# Nanobody substitutions against an Rhs family protein

A lysine on one of the target's helices marked out this binding site, sharing the surface with a patch of aromatic and aliphatic side chains and several arginines. The target was an Rhs family protein from Enterobacterales, possibly a single domain of it, and the binder was a nanobody (VHH). All structures here were generated by a model, and every effect on binding was predicted from those structures, not measured.

Target sequence: MVQCNAPNGYKTGDVDPHGNLSPNANRASGHLNTKSDGFVQSHHPIQDAWAKKRINGYQRNSAPATLLKSSSGSPHAKISAAQRARRAMPSGWDTSLKQEFNTSYREMLDAGVPSGQAKKALSDAYKYFDGLRESNIGNPFFNI

Starting nanobody: EVQLVESGGGLVQAGGSLRLSCVASGIILSLSWTAWYRQPPGNERDWVATIFKKLGLYADSVKGRFTVSRDNAKNTLYLQMNSLEPEDTATYYCWDDKYDIWGQGTLVTVSS

Structure prediction before any mutation:
Amino acid sequence: MVQCNAPNGYKTGDVDPHGNLSPNANRASGHLNTKSDGFVQSHHPIQDAWAKKRINGYQRNSAPATLLKSSSGSPHAKISAAQRARRAMPSGWDTSLKQEFNTSYREMLDAGVPSGQAKKALSDAYKYFDGLRESNIGNPFFNI
Amino acid sequence: EVQLVESGGGLVQAGGSLRLSCVASGIILSLSWTAWYRQPPGNERDWVATIFKKLGLYADSVKGRFTVSRDNAKNTLYLQMNSLEPEDTATYYCWDDKYDIWGQGTLVTVSS
Repeated sequence: MVQCNAPNGYKTGDVDPHGNLSPNANRASGHLNTKSDGFVQSHHPIQDAWAKKRINGYQRNSAPATLLKSSSGSPHAKISAAQRARRAMPSGWDTSLKQEFNTSYREMLDAGVPSGQAKKALSDAYKYFDGLRESNIGNPFFNI
Repeated sequence: EVQLVESGGGLVQAGGSLRLSCVASGIILSLSWTAWYRQPPGNERDWVATIFKKLGLYADSVKGRFTVSRDNAKNTLYLQMNSLEPEDTATYYCWDDKYDIWGQGTLVTVSS
């Protein structure tokens, strides 16, 4: 889903393709105040690094993302820490897409993301990955 | 009128199984995020499982033991509970996101 709003019109809870939430234009050279330092950052409900490894046809900037608060102790920080912990475990990258949806939902709720935001982000992610079904025939990691 | 009605609770020995049902009227469950929650005695209501599309999503405490499913023809949500443990004792509630409504609950008691 793509919103017509300018990047400065985005707010906590928005869900949109990652490229719309974090366009290069919002990171104009020399303007430090355009960084989401400790306020909000774009978060892929299905981790970008995992999807790049496992899902054929995946595109970072087309995949849904949501804006989360990113200060210390914030939802973004809590989710990032949880992701690092589970990826560090043996076979931590050997998860299926269905497992990634389940873990993402739990992590967002545990981090204090409002349930409506978490559900919208995962609903949009479901639509995105469902559209990749034909590119993933025979892929054991694709099981939605 | 929009209504959710749970059933299937009861007393079961540890290691046993139960299947809970939540029959919906006035809404179409297949169009919603729907969920099971549980409230252990003297505690707050905890998320158990959610279903959306073909995805069943689970709390860590029940993953691998519980299965959420939906029968669209009967407009009914199910929770299959296997390998039950005493800590699963709770009143179980069905919830529909679209209408933000709860059922009345069904009590599950797991004895050791």

Residues are numbered sequentially along each chain, not by an antibody scheme. The lysine was the target's Lys119, and in the starting model it formed a salt bridge with Asp97 in the binder's CDR3. Trp33 in CDR1 lay against the target's Lys119 and Leu122 and hydrogen-bonded to Ser123. The binder's CDR2, including Phe52, Lys53, Leu55 and Leu57, covered the target's Phe101, Asn102, Tyr105, Ser123 and Tyr126. In the binder's framework, Trp47 rested on the target's Tyr105 and Arg106, while Asp60 paired with Arg106 and Lys63 sat near that arginine's like charge.

Each candidate was made from, and compared with, the top-ranked design at the time, called the parent.

## G56H

Replacing Gly56 in CDR2 with histidine gave a candidate that ranked far worse than the starting design. The glycine had only grazed the target's Asn102, yet the histidine variant could not be placed on the target with confidence. So slight a contact does not explain the drop. Glycine can adopt backbone angles that other residues find difficult, and the loop may have needed that freedom to position the leucines on either side.

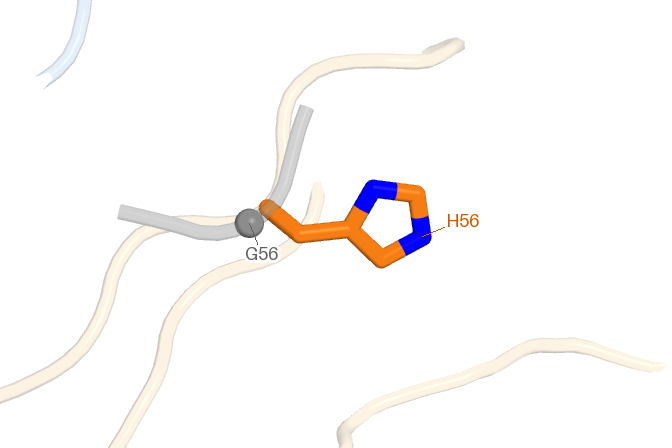
G56H is shown with the old residue in gray and the new side chain in orange; target residues are blue in the close-ups, though none is near enough to be drawn here. Each close-up shows one of several predicted models, with close polar atoms joined by dashes; the text follows the consensus of the predictions, so the two can differ.

## L57S

The CDR2 substitution L57S ranked far worse than the parent. Leu57 had nestled against the target's Phe101, Asn102 and Tyr105, and with serine there the model found no reliable binding arrangement. A short, polar side chain cannot cover aromatic rings as leucine does, so the likely cause was lost hydrophobic packing.

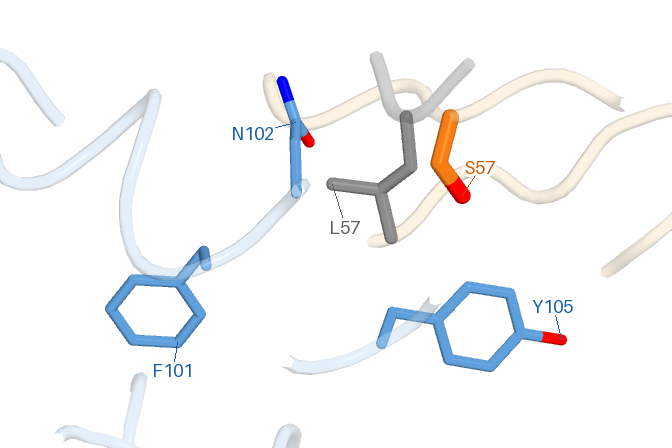
L57S is shown with the target's Phe101, Asn102 and Tyr105.

## W33Q/D97Q

Glutamine at both position 33 in CDR1 and position 97 in CDR3 ranked far worse. In the parent, Trp33 had supplied a broad ring against the target's Lys119 and Leu122 and a hydrogen bond to Ser123, while Asp97 had countered the charge of Lys119. Glutamine offers neither the ring nor the charge, and the candidate's placement was uncertain. Because the substitutions came together, their separate costs were unknown.

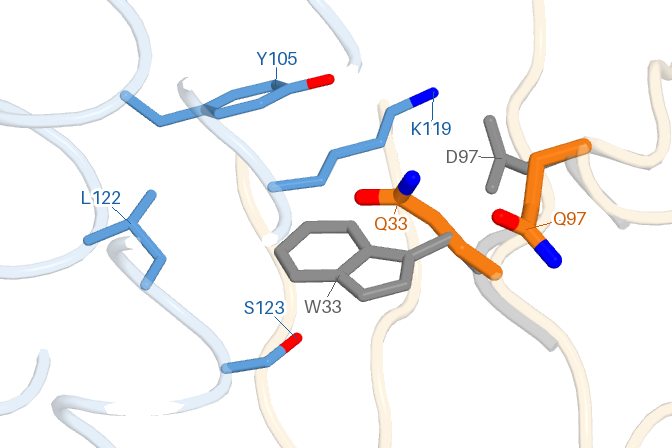
W33Q/D97Q is laid onto the parent's pose beside the target's Tyr105, Lys119, Leu122 and Ser123.

## D97N

On its own, D97N also ranked far worse than the parent. Asparagine has nearly the size and shape of aspartate and can still form hydrogen bonds, but it cannot make a salt bridge with the target's Lys119. No dependable model of the complex emerged. That such a conservative change did so much suggested that the negative charge itself mattered.

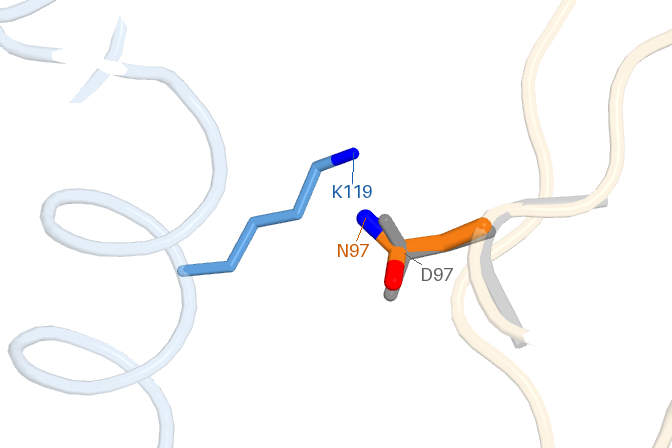
D97N is overlaid on the parent's pose next to the target's Lys119.

## A59Q

With A59Q in CDR2, the ranking stayed about the same. Neither alanine nor glutamine kept up a contact with the target. The longer polar side chain seemed to be accommodated without adding anything, and the starting design remained the parent.

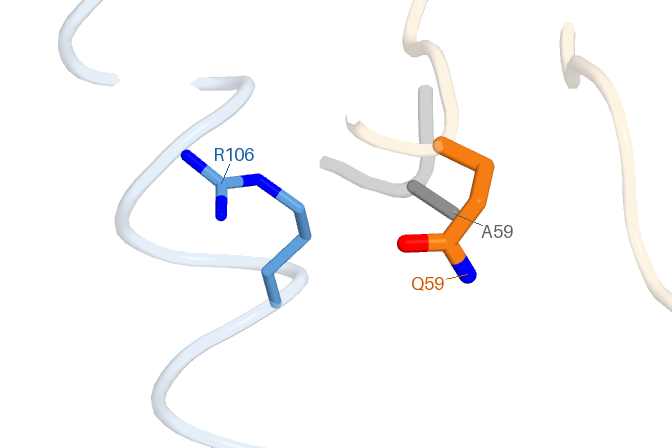
A59Q is shown with the target's Arg106.

## L55F

Exchanging Leu55 in CDR2 for phenylalanine ranked far worse. The leucine had packed against the target's Phe101 and Tyr126, whereas the variant lacked a trustworthy pose. Both side chains are hydrophobic, so shape was the more plausible problem: a larger, flat ring may not have fitted where the branched leucine did.

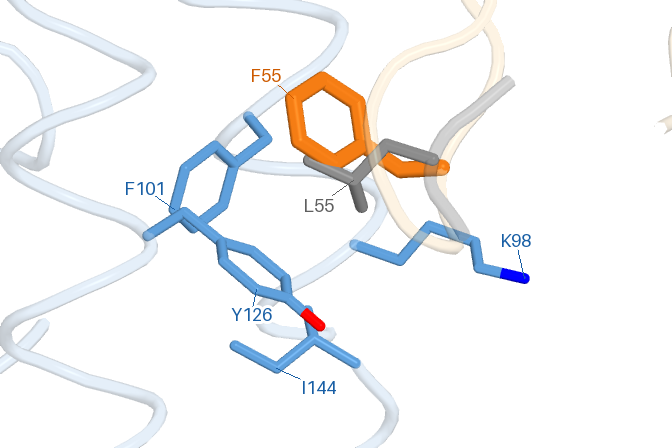
L55F is shown among the target's Lys98, Phe101, Tyr126 and Ile144.

## Y58L/D97V

The pair Y58L in CDR2 and D97V in CDR3 ranked far worse than the parent. Tyr58 had hydrogen-bonded to the target's Asn102 through its backbone, which leucine could in principle also do. Valine, however, could not replace the salt bridge from Asp97 to the target's Lys119. The model gave no convincing placement. Given the result for D97N, the lost charge may have been enough, and the effect of Y58L alone remained unknown.

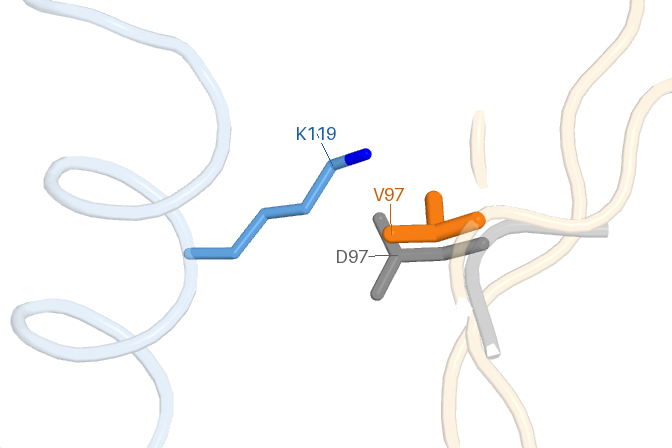
D97V is laid onto the parent's pose beside the target's Lys119.

## W95E

W95E, in CDR3, ranked better and became the new parent. Tryptophan had made only glancing contact with the target's Lys119, and glutamate did no more. Elsewhere, the binder's Leu55 gained packing against the target's Lys98. No new salt bridge appeared, so the contacts explained the gain only partly. An extra negative charge near this positively charged site may have helped at longer range, or removing the bulky ring may have let the nanobody settle a little differently.

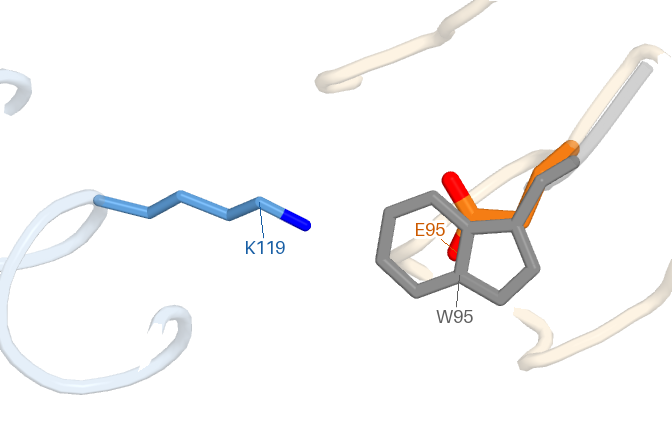
W95E is shown with the target's Lys119.

## D97G

Against the parent carrying Glu95, D97G ranked worse. The salt bridge and packing with the target's Lys119 gave way to a faint contact from glycine. The penalty was smaller than that of D97N, but the parents differed, so glycine could not be called the gentler replacement. The nearby Glu95 may have softened the loss of charge without fully standing in for Asp97.

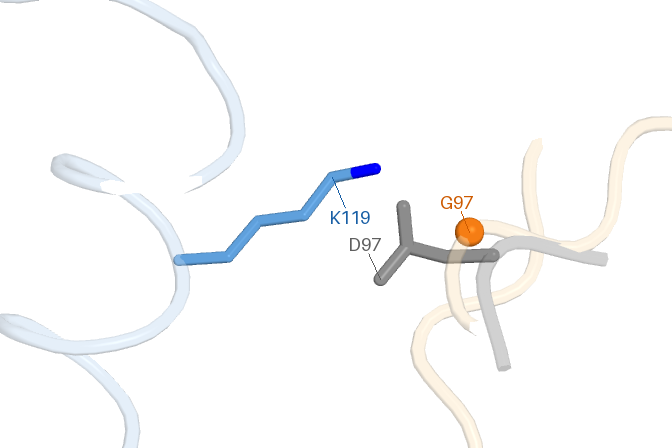
D97G is shown with the target's Lys119.

## D97K

A lysine at the same position, D97K, ranked far worse. It put a positive side chain where aspartate had paired with the target's Lys119, and the complex could no longer be modelled with confidence. Attraction had presumably turned into repulsion. Every candidate that removed Asp97 had fallen below its parent, consistent with a need for negative charge here.

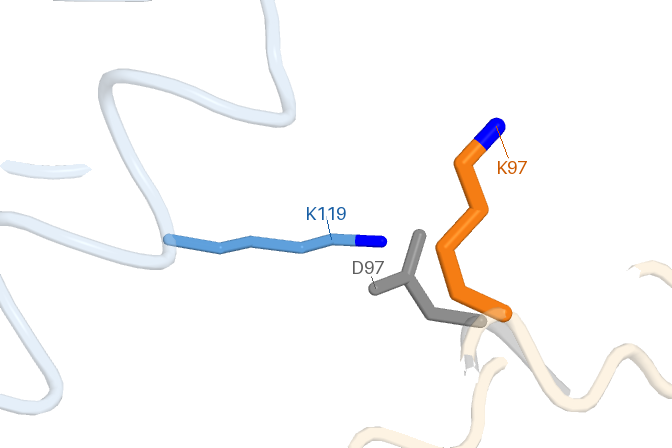
D97K is shown alongside the target's Lys119.

## A59L

Leucine in place of Ala59 ranked worse than the parent. The alanine in this parent had just brushed the target's Arg106, while leucine made no lasting contact. The binder's Asp60 lost its salt bridge with Arg106, and Lys63 was no longer close to that arginine. Losing the ion pair probably outweighed any relief from separating the like charges. Since glutamine had been tolerated in the earlier parent, size alone was an unlikely cause; leucine's branched, nonpolar shape may have disturbed this stretch of the binder.

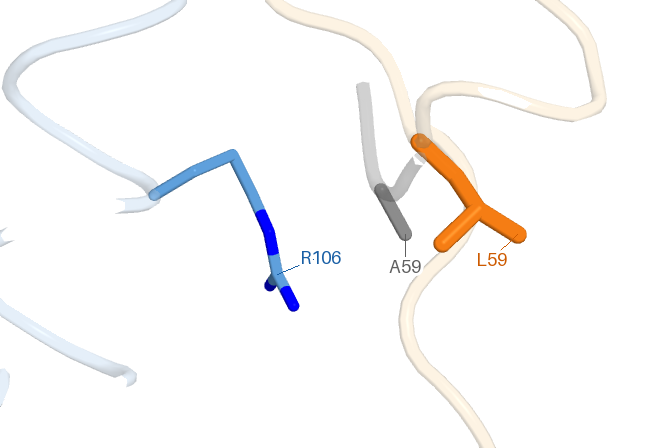
A59L is shown with the target's Arg106.

## S32E/K53R

Together, S32E in CDR1 and K53R in CDR2 ranked better, and both were carried forward. Ser32 had made no consistent contact, but the longer glutamate reached the target's Ser123 and hydrogen-bonded to it. Arg53 lay against the target's Tyr126, as the lysine had; arginine's flat guanidinium group is generally well suited to aromatic rings. The binder's Phe52 also gained packing with the target's Phe101 and Leu122. The new hydrogen bond and broader packing were plausible sources of the gain, but neither substitution was tested alone.

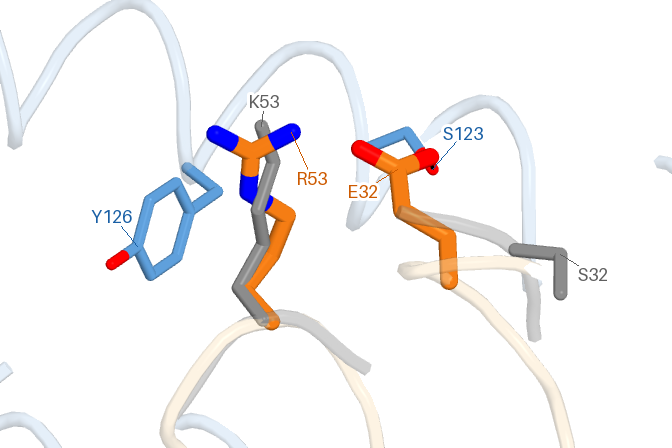
S32E/K53R is shown with the target's Ser123 and Tyr126.

## Y58W

Enlarging Tyr58 in CDR2 to tryptophan ranked far worse. Trp58 kept the backbone hydrogen bond to the target's Asn102 and even added packing against it, while the binder's Asp60 lost its packing on the target's Arg106. The larger ring may have shifted the neighbouring segment, although these modest changes did not account for so large a fall. An added contact was no guarantee of a better ranking.

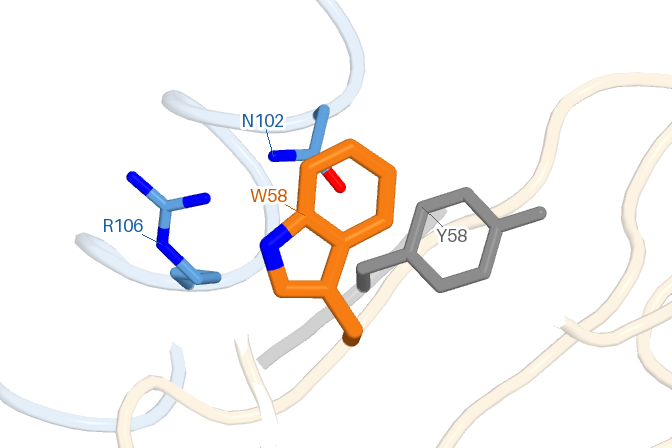
Y58W is shown with the target's Asn102 and Arg106.

## E32L/E95W

A candidate combining E32L in CDR1 with the CDR3 reversion E95W ranked far worse than the parent. Leucine could not keep the hydrogen bond from Glu32 to the target's Ser123 and found no stable contact of its own. Trp95 only skimmed the target's Lys119, whereas Glu95 had held no regular contact in this parent. In CDR2, Phe52 lost its packing on the target's Phe101, and Leu55 came away from the target's Ile144. The result agreed with the earlier preference for glutamate at position 95 and suggested a benefit from acidic residues on this face, though the loss could not be divided between the substitutions.

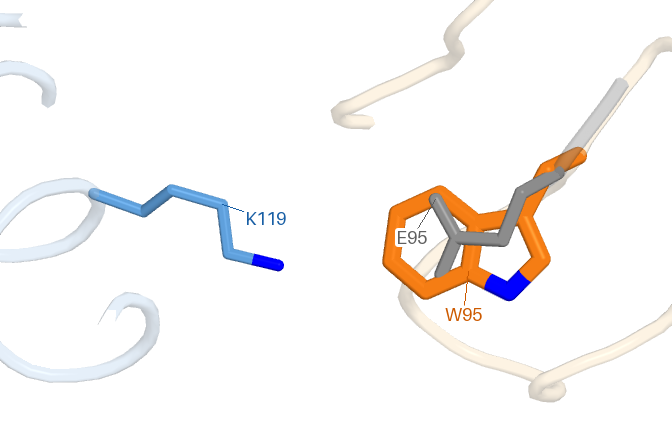
E95W is shown with the target's Lys119.

## K54R

The CDR2 substitution K54R left the ranking essentially unchanged. Lys54 had sat close to the like charge of the target's Arg133, while arginine made no persistent contact with the target. Ending that close approach brought no clear benefit, suggesting that it had cost little. The parent kept its lysine.

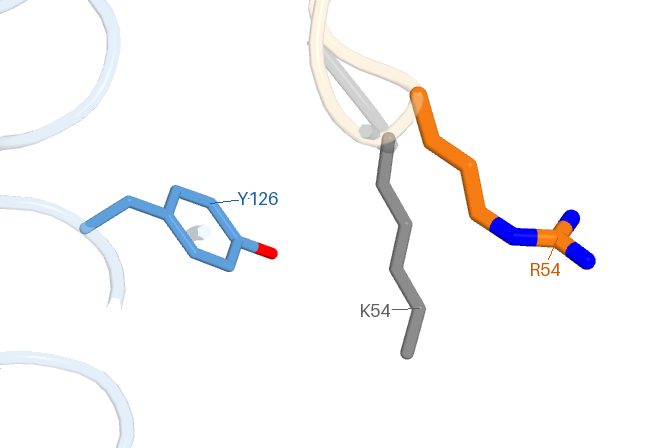
K54R is shown with the target's Tyr126.

## F52L

Trimming Phe52 in CDR2 to leucine ranked better, and this candidate took over as parent. Phenylalanine had packed against the target's Phe101, Leu122, Ser123 and Tyr126. Leucine kept the contacts with Phe101, Leu122 and Tyr126 and gave up the one with the polar Ser123. The smaller, more flexible side chain may have fitted the hydrophobic patch with less crowding. This echoed position 55, where leucine had also outranked phenylalanine.

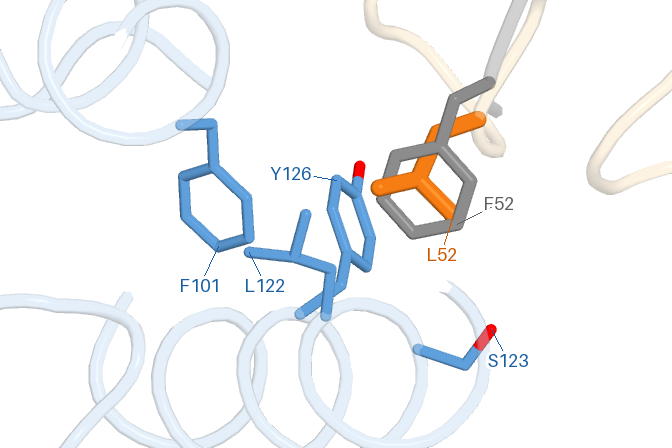
F52L is shown among the target's Phe101, Leu122, Ser123 and Tyr126.

## K54N

K54N ranked about level with the parent and was not kept. In place of a positive charge near the target's Arg133, Asn54 made backbone and side-chain hydrogen bonds to the target's Tyr126. These looked favorable but did not move the ranking, perhaps because they merely replaced hydrogen bonds to water. With lysine, arginine and asparagine all faring alike, position 54 appeared to contribute little.

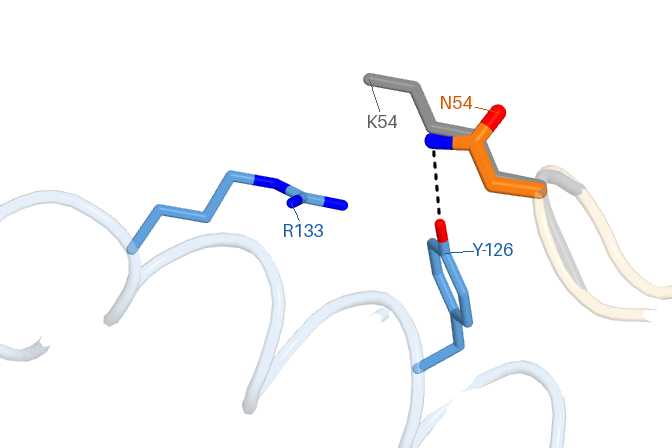
K54N is shown with the target's Tyr126 and Arg133.

## The final design

The best design overall was the F52L candidate, which carried S32E/F52L/K53R/W95E relative to the start. It ranked far better than the starting nanobody, and its interface was predicted with confidence.

Final nanobody: EVQLVESGGGLVQAGGSLRLSCVASGIILSLEWTAWYRQPPGNERDWVATILRKLGLYADSVKGRFTVSRDNAKNTLYLQMNSLEPEDTATYYCEDDKYDIWGQGTLVTVSS

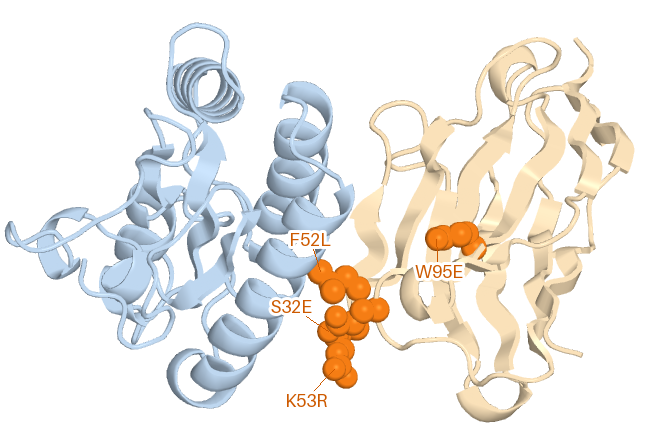
The whole final complex is shown with the target in pale blue, the binder in pale orange and the side chains that differ from the start as orange spheres.

## What the predictions favored at this site

The predictions favored a close-fitting hydrophobic CDR2 flanked by acidic residues. Leucines at binder positions 52, 55 and 57 covered the target's helical patch of Phe101, Tyr105, Leu122 and Tyr126, with Leu55 also reaching Lys98 and the loop residue Ile144. The binder's Trp33 and Trp47 extended that packing and Arg53 rested on the target's Tyr126, though none of these was tested alone.

Among the charged positions, the clearest preference was for the binder's Asp97 opposite the target's Lys119. The models also supported keeping Asp60 paired with the target's Arg106, glutamate at position 95 and, less directly, Glu32 bonded to the target's Ser123. Position 54 tolerated the polar residues tried.

The predictions argued against neutralizing or reversing the charge at binder position 97, putting phenylalanine at 52 or 55, or shrinking Leu57 to serine. They likewise disfavored histidine in place of Gly56, tryptophan at 58 and leucine at 59. Across the site, suitable shape and charge appeared to count for more than added bulk or extra contacts.